Design review of a nanobody against ribonuclease VapC

The surface that the binder covered on VapC, a bacterial ribonuclease, was built from several helices and their adjoining loops. It included a cluster of acidic side chains, a helical stretch bearing valine and methionine, and exposed arginines.

Target sequence: MSHCVLDCSAALSWVLPGESDAATDALLDTVAAAGAVAPALWPFEVANVLLMAERRGRIMPAERQQALVLLGELQIHIDGQAVARAWTDTLALAQVHRLTVYDASYLELAVRLGLPLASRDMELRSAASACGVSLSI

Starting nanobody sequence: EVKLVESGGGLVQPGGSLRLSCAASGFTFGSYYMGWYRQTPGKQRDLVADISTRGSANYGDSVKGRFTISRDNTKNTVYLQMNSLKPEDTAVYYCAAIRIRSFDPGYWGQGTQVTVSS

Backbone model:
């Protein structure tokens, strides 16, 4: 059983300079042991944010590569049902919680699987709390 | 309502200094990266500096060593200290709140003019 639904913002706290704290370190330990689940969008979001951080000069190309190695060693399972729900449940959640459909895919997955959503994005965390699936980090 | 209000712009001679401030309200300031961007007429906004939630700063090459970004999470304020100003620093300077999740600006201020000329 996966521990949580993992938003890219939570995973990025492990690999971007100066972004970790005791809560995110504890989450890393738990995810390393028990795994996590993410929607199919997750690997694209991770890649994009790391590329943008590099373009802004916050990390070097080598640091981007090392971040991907670290994240690739974790048991992050990609949920295969996002396409089936994108225009129905996910869209409805996006509308209700004023999220992008991309962000709502994380919320839909958390609600559907009954798993907490780990995120550092305040808009997504607020929506997760309203649905009873927030994870404090 | 989200508000970012810049202040501290003005006219200054080459070699001079200015300190910009950006007062933030309507969102959880401590959860956002904050940034300063600048724009000259007809061009896109360029990143000048950004600062992580915990104070790790990053600078564009043209301002590194001359500008210092800082933040005070207790006052919900971000600052840009600009030293050794050059005519090419003339621009409208914008404060931005940057979403961690996408690493792009989600909220912008209205801008403050900085003019460096004799």
């Amino acid at each position: 059983m996966s521990h949580c639904v993992l938003d890219c913002s939570a995973a990025l706290s492990w690999v971007l300079p100066g972004e970790s704290d005791a809560a995110t370190d504890a989450l890393l330990d738990t995810v390393a042991a028990a795994g996590a689940v993410a929607p199919a969008l997750w690997p694209f979001e991770v890649a994009n944010v790391l590329l943008m951080a590099e373009r802004r000069g916050r990390i070097m190309p080598a640091e981007r590569q090392q971040a991907l190695v670290l994240l690739g060693e974790l048991q992050i399972h990609i949920d295969g049902q996002a396409v089936a729900r994108a225009w129905t449940d996910t869209l409805a959640l996006a509308q209700v919680h004023r999220l992008t459909v991309y962000d709502a895919s994380y919320l839909e997955l958390a609600v559907r699987l009954g798993l907490p959503l780990a995120s550092r994005d305040m808009e997504l965390r607020s929506a997760a709390s309203a649905c009873g699936v927030s994870l404090s980090i | 309502e989200v508000k970012l209000v810049e202040s501290g712009g003005g006219l200054v001679q080459p070699g001079g200094s200015l300190r910009l401030s950006c007062a933030a309200s309507g969102f959880t300031f401590g959860s956002y990266y904050m940034g300063w961007y600048r724009q000259t007429p007809g061009k896109q906004r360029d990143l000048v500096a950004d600062i992580s939630t915990r104070g790790s700063a990053n600078y564009g090459d043209s301002v590194k060593g001359r500008f210092t970004i800082s933040r005070d999470n207790t006052k919900n304020t971000v600052y840009l200290q600009m030293n050794s100003l050059k005519p090419e620093d003339t621009a409208v300077y914008y404060c931005a709140a940057i979403r961690i999740r996408s690493f792009d600006p989600g909220y912008w201020g209205q801008g403050t003019q900085v003019t460096v000329s004799s």

All structures and outcomes described here were predicted by computation, and none was measured. Residues were numbered sequentially along each chain, without an antibody numbering scheme. Each variant was made from the best design so far, called the template, and compared with it. Substitutions always refer to the binder, whose variable loops are CDR1, CDR2 and CDR3. The first template was the starting nanobody, which could not be placed reliably on the target.

1. Arg101Leu was computed to be unfavorable. It replaced a long, positively charged side chain in CDR3 with a branched hydrocarbon. Neither version of the binder had a dependable position on VapC, so the decline could not be traced to a contact.

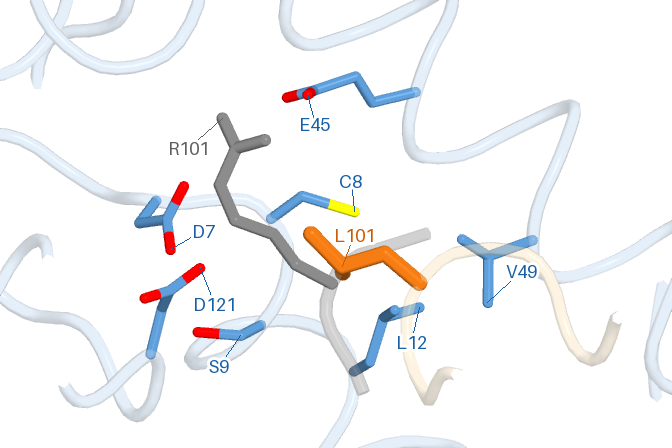
Arg101Leu is shown with the old side chain in gray, the new one in orange, and target residues including Asp7, Glu45 and Val49 in blue. Throughout, dashed lines are the polar contacts of just the one model drawn; the description keeps to bonds found in a majority of the models.

2. With Tyr32Arg/Asp50Pro/Arg54Ala, the modelled interaction got weaker. CDR1 traded an aromatic ring for a positive charge, while CDR2 lost a charge of each sign and gained a proline, which restricts the backbone. The binder's placement stayed uncertain, leaving the result unexplained.

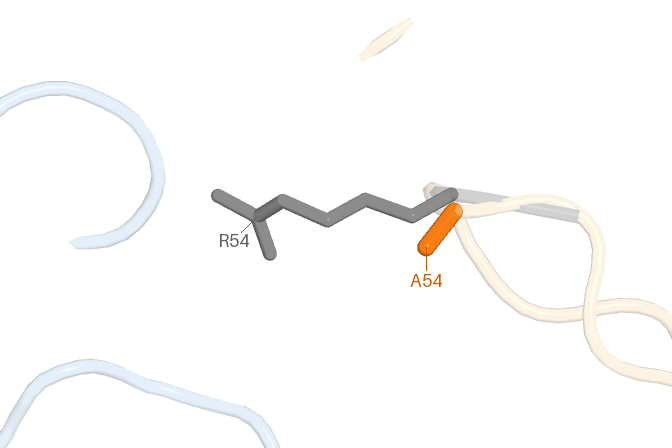
Arg54Ala is shown with the old binder laid onto the new pose and no target residue near enough to draw.

3. Asn58His also weakened the modelled interaction. A small amide in CDR2 became a larger ring that could still form hydrogen bonds, but no trustworthy partner could be assigned to either side chain.

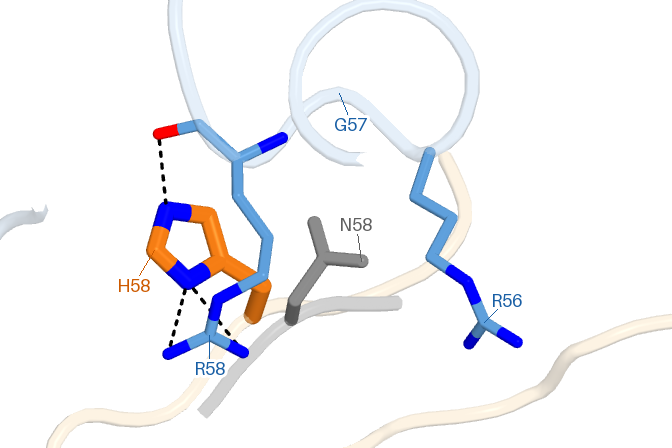
Asn58His is shown beside target Arg56, Gly57 and Arg58.

4. Ser31Arg/Tyr32Trp/Tyr33Arg was computed to be unfavorable. These substitutions made CDR1 bulkier and more positive without settling the binder on a site. Adding positive charge in this way was apparently not enough to engage the target's acidic groups.

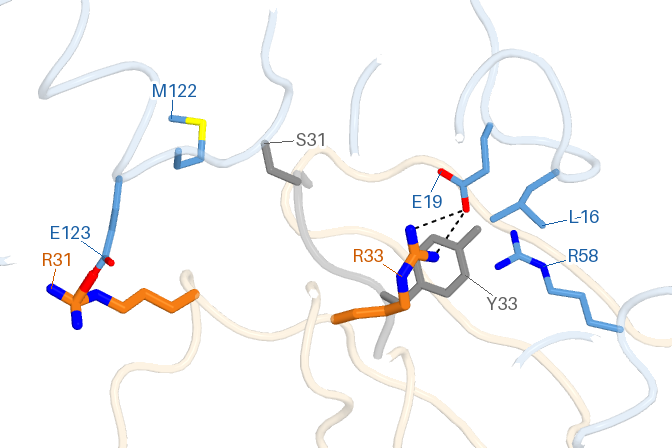
Tyr33Arg and Ser31Arg are shown with target Leu16, Glu19, Arg58, Met122 and Glu123.

5. Asp50Gln/Arg54Glu/Ile100Thr gave a weaker modelled interaction. It neutralized one CDR2 charge, reversed another and made a hydrophobic CDR3 position more polar. No reliable complex emerged to show which change mattered.

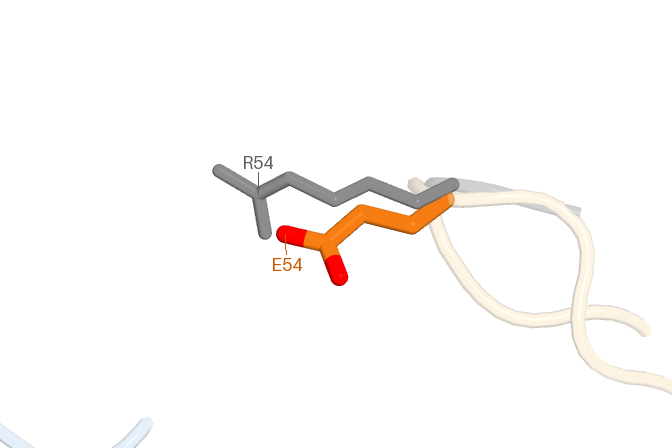
Arg54Glu is shown with the old binder overlaid on the new pose and no target residue within drawing range.

6. The computed effect of Ser31Leu/Asp50Trp/Ile100Met was unfavorable. Small polar side chains in CDR1 and CDR2 became larger and hydrophobic, and CDR3 received a flexible methionine. The extra nonpolar surface left the binding position as unresolved as before.

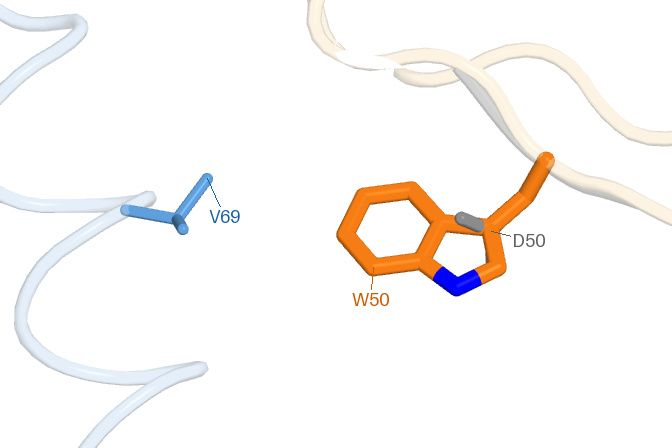
Asp50Trp is shown near target Val69, with the old binder laid onto the new pose.

7. Ser52Arg/Arg101Phe/Ser102Leu made the modelled interaction weaker. CDR2 gained a positive charge, while CDR3 lost one and became more hydrophobic. The arrangement of the two proteins was again too doubtful to support an explanation.

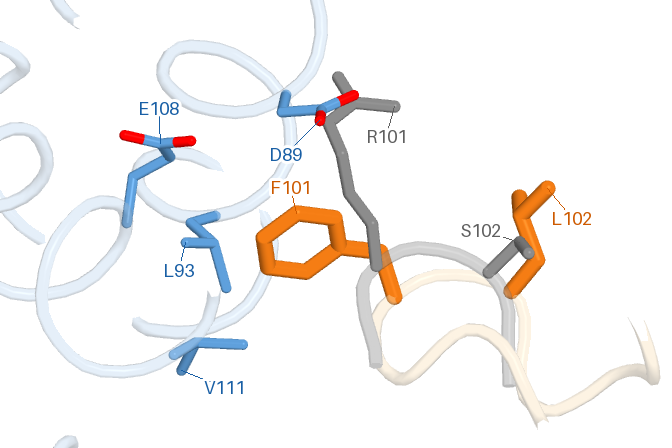
Arg101Phe and Ser102Leu are shown with target Asp89, Leu93, Glu108 and Val111, the old binder being overlaid on the new pose.

8. Ser31Tyr/Thr53Lys/Arg54Tyr was computed to be unfavorable. It added aromatic rings to CDR1 and CDR2 and shifted a positive charge along CDR2 by one position. There were still no dependable contacts to interpret, and the starting nanobody remained the template.

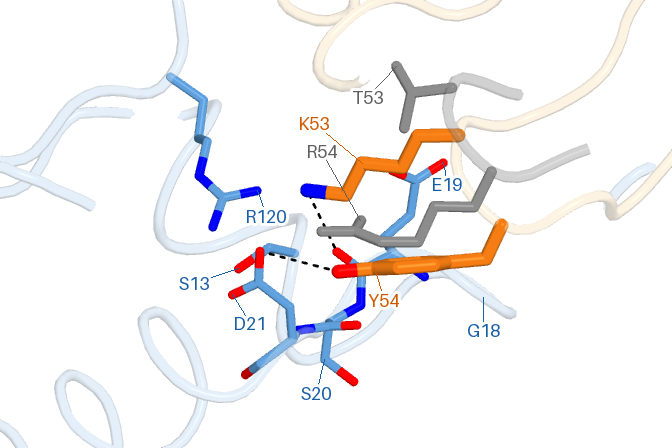
Arg54Tyr and Thr53Lys are shown with target residues including Glu19, Asp21 and Arg120.

9. Arg101Lys was computed to be favorable, and this variant became the template. The previously unplaced binder now had a defined position, in which its CDR3 Lys101 formed salt bridges with target Asp7, Glu45 and Asp103. Since arginine and lysine carry the same charge, the gain probably came from shape. Lysine's compact ammonium group may have fitted among the converging carboxylates better than arginine's broad, flat guanidinium group.

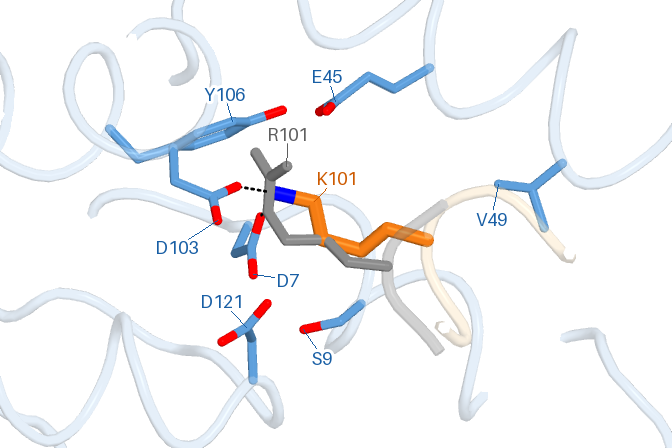
Arg101Lys is shown among target residues including Asp7, Glu45 and Asp103.

10. Asp104Glu left the modelled interaction essentially unchanged. In CDR3, binder Asp104 had made no consistent contact, and the longer glutamate only grazed target Met52 and Arg56. It kept the negative charge but formed no salt bridge with that arginine, which may explain why the extra reach mattered so little. The template was retained.

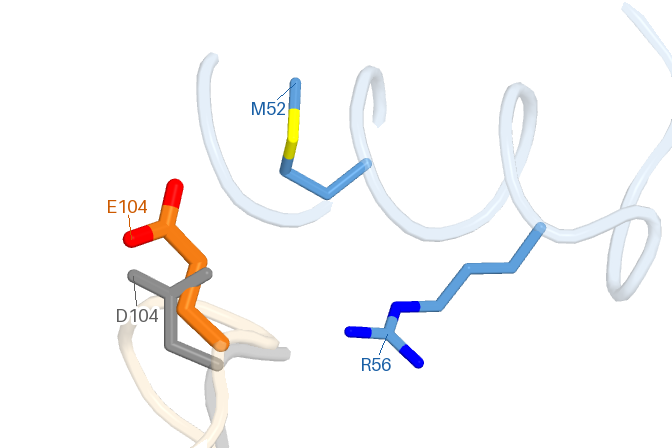
Asp104Glu is shown beside target Met52 and Arg56.

11. Ser31Asn/Ser52Thr/Lys101Arg was computed to be strongly unfavorable and was dropped. In the template, CDR1 Ser31 had rested against target Met122, CDR2 Ser52 had brushed target Gly18, Glu19 and Arg58, and CDR3 Lys101 had engaged the acidic cluster. The variant lost its reliable placement altogether. The return to arginine was the likeliest cause, given variant 9, although the other substitutions could have contributed.

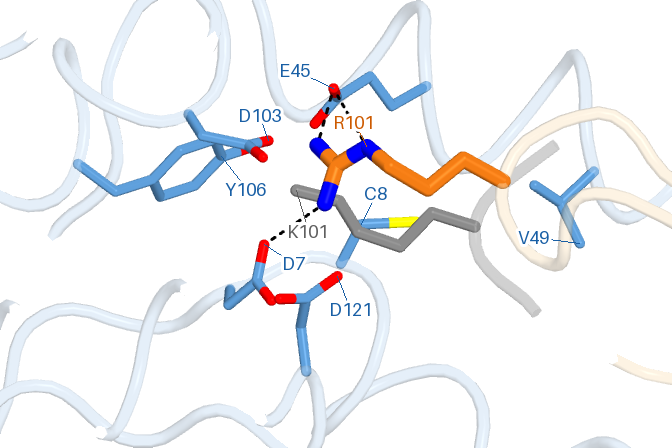
Lys101Arg is shown with target residues including Asp7, Glu45, Asp103 and Asp121.

12. With Ile51Pro, the modelled interaction became much weaker, and the template stood. Binder Ile51 in CDR2 had made only glancing contact with target Arg58, yet its replacement left the whole binder without a dependable position. So small a contact could hardly account for this. Proline lacks a backbone amide hydrogen and suits beta strands poorly, so it may have disturbed the strand supporting CDR2.

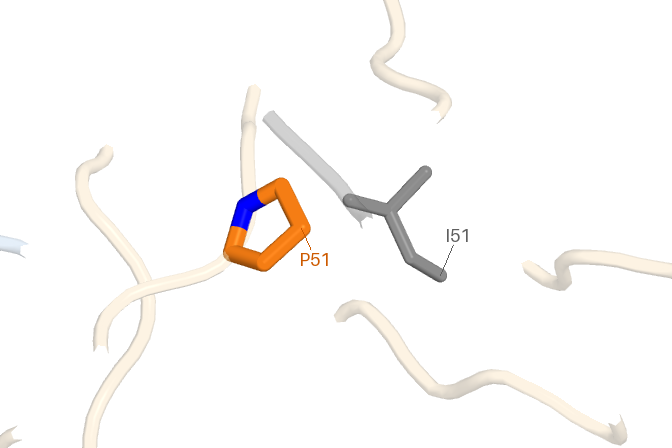
Ile51Pro is shown with no target residue close enough to be drawn.

13. Ala57Pro/Ile100Leu/Phe103Leu strengthened the modelled interaction, and all three substitutions entered the template. In CDR3, Ile100 had only skimmed target Leu12 and Val49, whereas Leu100 sat against target Ser9 and Arg120. Binder Leu103 kept the phenylalanine's packing with target Val49, Met52, Ala53 and Arg56, along with its backbone hydrogen bond to that arginine, but no longer lay against target Arg58. CDR2 Pro57, like the alanine before it, scarcely reached target Arg58. Binder Lys101 also gained contact with target Cys8. Leucine branches farther from the backbone than isoleucine and may have let CDR3 seat more closely, but no substitution was tested alone.

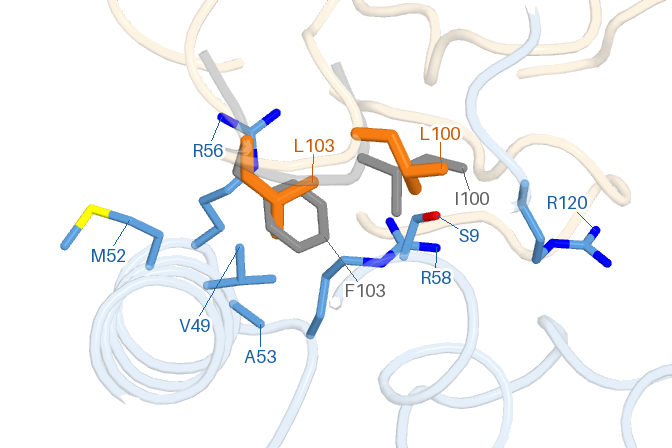
Phe103Leu and Ile100Leu are shown with target residues including Ser9, Val49, Met52, Arg56 and Arg120.

14. Ser31Asn/Asp104Glu/Gly106Asp was computed to be strongly favorable and became the template. Where binder Ser31 had simply leaned on target Met122, Asn31 packed against target Asp121 and Met122 and formed hydrogen bonds to the former and to the backbone of the latter. In CDR3, Glu104 lightly touched target Arg56, while position 106 had no persistent contact before or after. Elsewhere, binder Thr28 gained a hydrogen bond to target Glu123, binder Ser56 gained one to the backbone of target Pro17, and binder Leu100 met target Val49. Binder Tyr33 lost its hydrogen bond and packing with target Glu19, and binder Tyr37 lost its hydrogen bond to target Arg56. Asparagine's longer reach and its donor and acceptor groups offered the most direct explanation, though its contribution was not isolated, and it had not rescued variant 11.

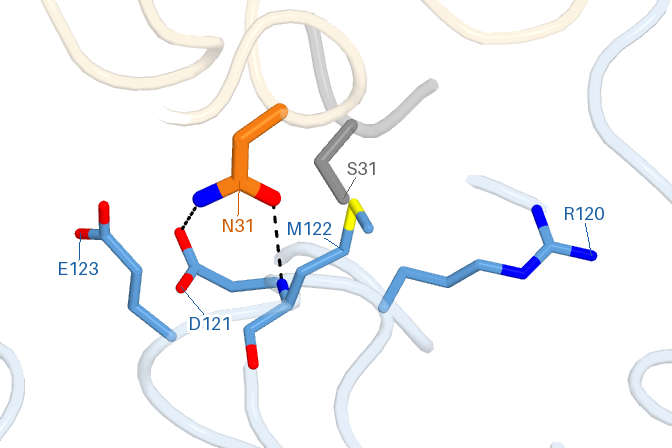
Ser31Asn is shown with target Arg120, Asp121, Met122 and Glu123.

15. Ser52Thr/Ser56Gly/Asn58Leu, all in CDR2, greatly weakened the modelled interaction and was not kept. Binder Ser52 had formed a hydrogen bond to target Glu19, which Thr52 merely grazed. Binder Gly56 preserved the backbone hydrogen bond to target Arg58 but lost the serine's bond to target Pro17. Binder Leu58 lay against target Arg56 and Arg58, without the asparagine's hydrogen bond to the backbone of target Arg56. Packing was also lost by binder Leu47, Leu100 and Lys101 with target Arg56, Val49 and Glu45, respectively. Binder Tyr33 recovered its contacts with target Glu19, and binder Asp50 gained a salt bridge to target Arg56, but these apparently could not make up for the losses.

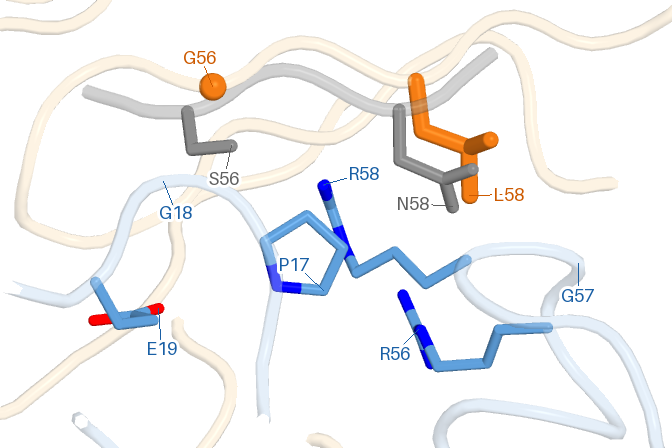
Asn58Leu and Ser56Gly are shown with target residues including Pro17, Glu19, Arg56 and Arg58.

16. Thr28Ile/Ser52Gly/Ser56Thr was computed to be highly unfavorable, leaving the template in place. In CDR1, Ile28 still rested on target Met122 but had no hydroxyl to offer target Glu123. Binder Gly52 likewise gave up the hydrogen bond to target Glu19, although binder Tyr33 regained one. Binder Thr56 kept its backbone bond to target Arg58 but packed against target Pro17 without hydrogen bonding to it. The pattern suggested that packing was a poor replacement for well-placed hydroxyl groups, though the cost of each substitution remained unknown.

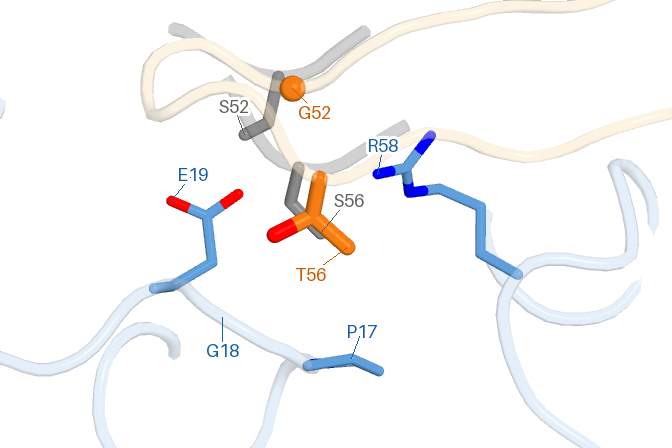
Ser56Thr and Ser52Gly are shown with target Pro17, Gly18, Glu19 and Arg58.

17. With Ser52Thr/Asn58Leu/Lys101Arg, the modelled interaction got far weaker. Binder Thr52 again lacked the hydrogen bond to target Glu19, and binder Leu58 lay on target Gly57 and Arg58 without bonding to the backbone of target Arg56. Binder Arg101 retained salt bridges with target Glu45 and Asp103 and a backbone hydrogen bond to target Asn48. It lost the lysine's bridge to target Asp7 and its packing with target Cys8, Glu45 and Val49. Binder Tyr33 bonded to target Glu19 once more, but binder Leu47 and Leu100 stopped packing against target Arg56 and Ser9, respectively, and binder Ser56 lost its bond to target Pro17. Arginine again seemed to fit the acidic cluster less well, although its effect could not be separated from the CDR2 changes.

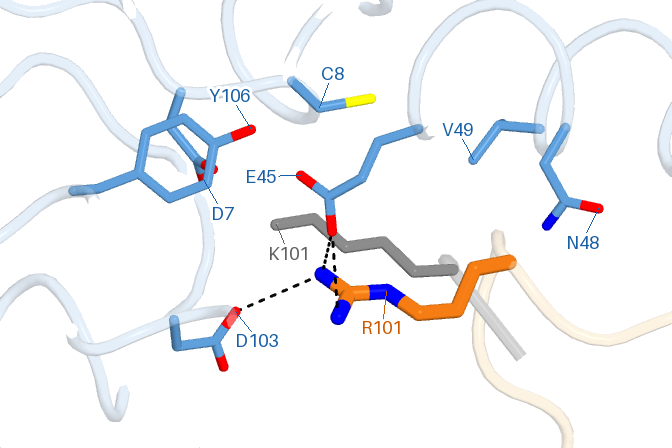
Lys101Arg is shown with target residues including Asp7, Cys8, Glu45, Asn48 and Asp103.

The best design overall was variant 14, which carried Ser31Asn/Ala57Pro/Ile100Leu/Arg101Lys/Phe103Leu/Asp104Glu/Gly106Asp. Its interface was predicted with confidence, and its modelled interaction was far stronger than that of the starting nanobody.

Final nanobody sequence: EVKLVESGGGLVQPGGSLRLSCAASGFTFGNYYMGWYRQTPGKQRDLVADISTRGSPNYGDSVKGRFTISRDNTKNTVYLQMNSLKPEDTAVYYCAAIRLKSLEPDYWGQGTQVTVSS

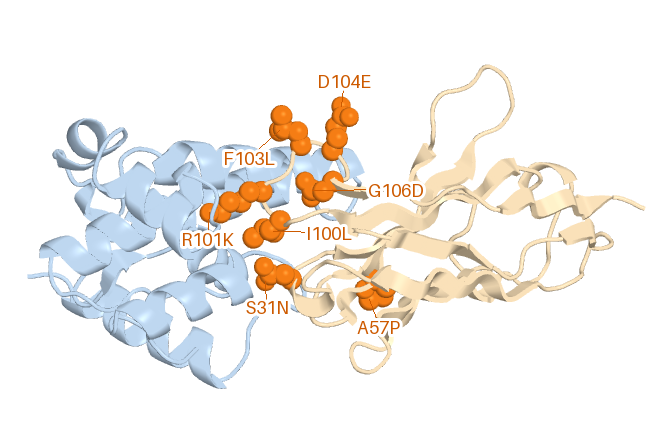
The whole final complex is shown with the target in pale blue, the binder in pale orange, and side chains that differ from the start as orange spheres.

The predictions favored, above all, a lysine at binder position 101, reaching target Asp7, Glu45 and Asp103. This was the only gain established by a single substitution. Nearby, binder Arg99, which was never varied, formed salt bridges with target Asp103, Asp121 and Glu123. Medium-sized hydrophobic side chains flanked the lysine in the best design, with binder Leu100 against target Ser9 and Val49 and binder Leu103 against target Met52. The CDR3 backbone added hydrogen bonds to target Asn48 and Arg56.

Around that anchor, the predictions favored small polar side chains, on the evidence of combined substitutions. Binder Thr28 and Asn31 engaged the target stretch from Asp121 to Glu123, while binder Ser52, Ser56 and Asn58 bonded to target Glu19 and the backbones of target Pro17 and Arg56, respectively. Binder Asp50 and Arg54 supplied opposite charges to target Arg58 and Asp21. Binder positions 57, 104 and 106 made little or no contact, and their substitutions had no demonstrated benefit of their own.

The changes to avoid, according to the predictions, were arginine or a hydrophobic residue at binder position 101, proline at binder position 51, and combinations that replaced the hydrogen-bonding side chains of CDR1 and CDR2 with glycine or branched residues. The surface was computed to prefer a compact positive charge in its acidic cluster, modest hydrophobic packing beside it, and closely fitted hydrogen bonds around the rim.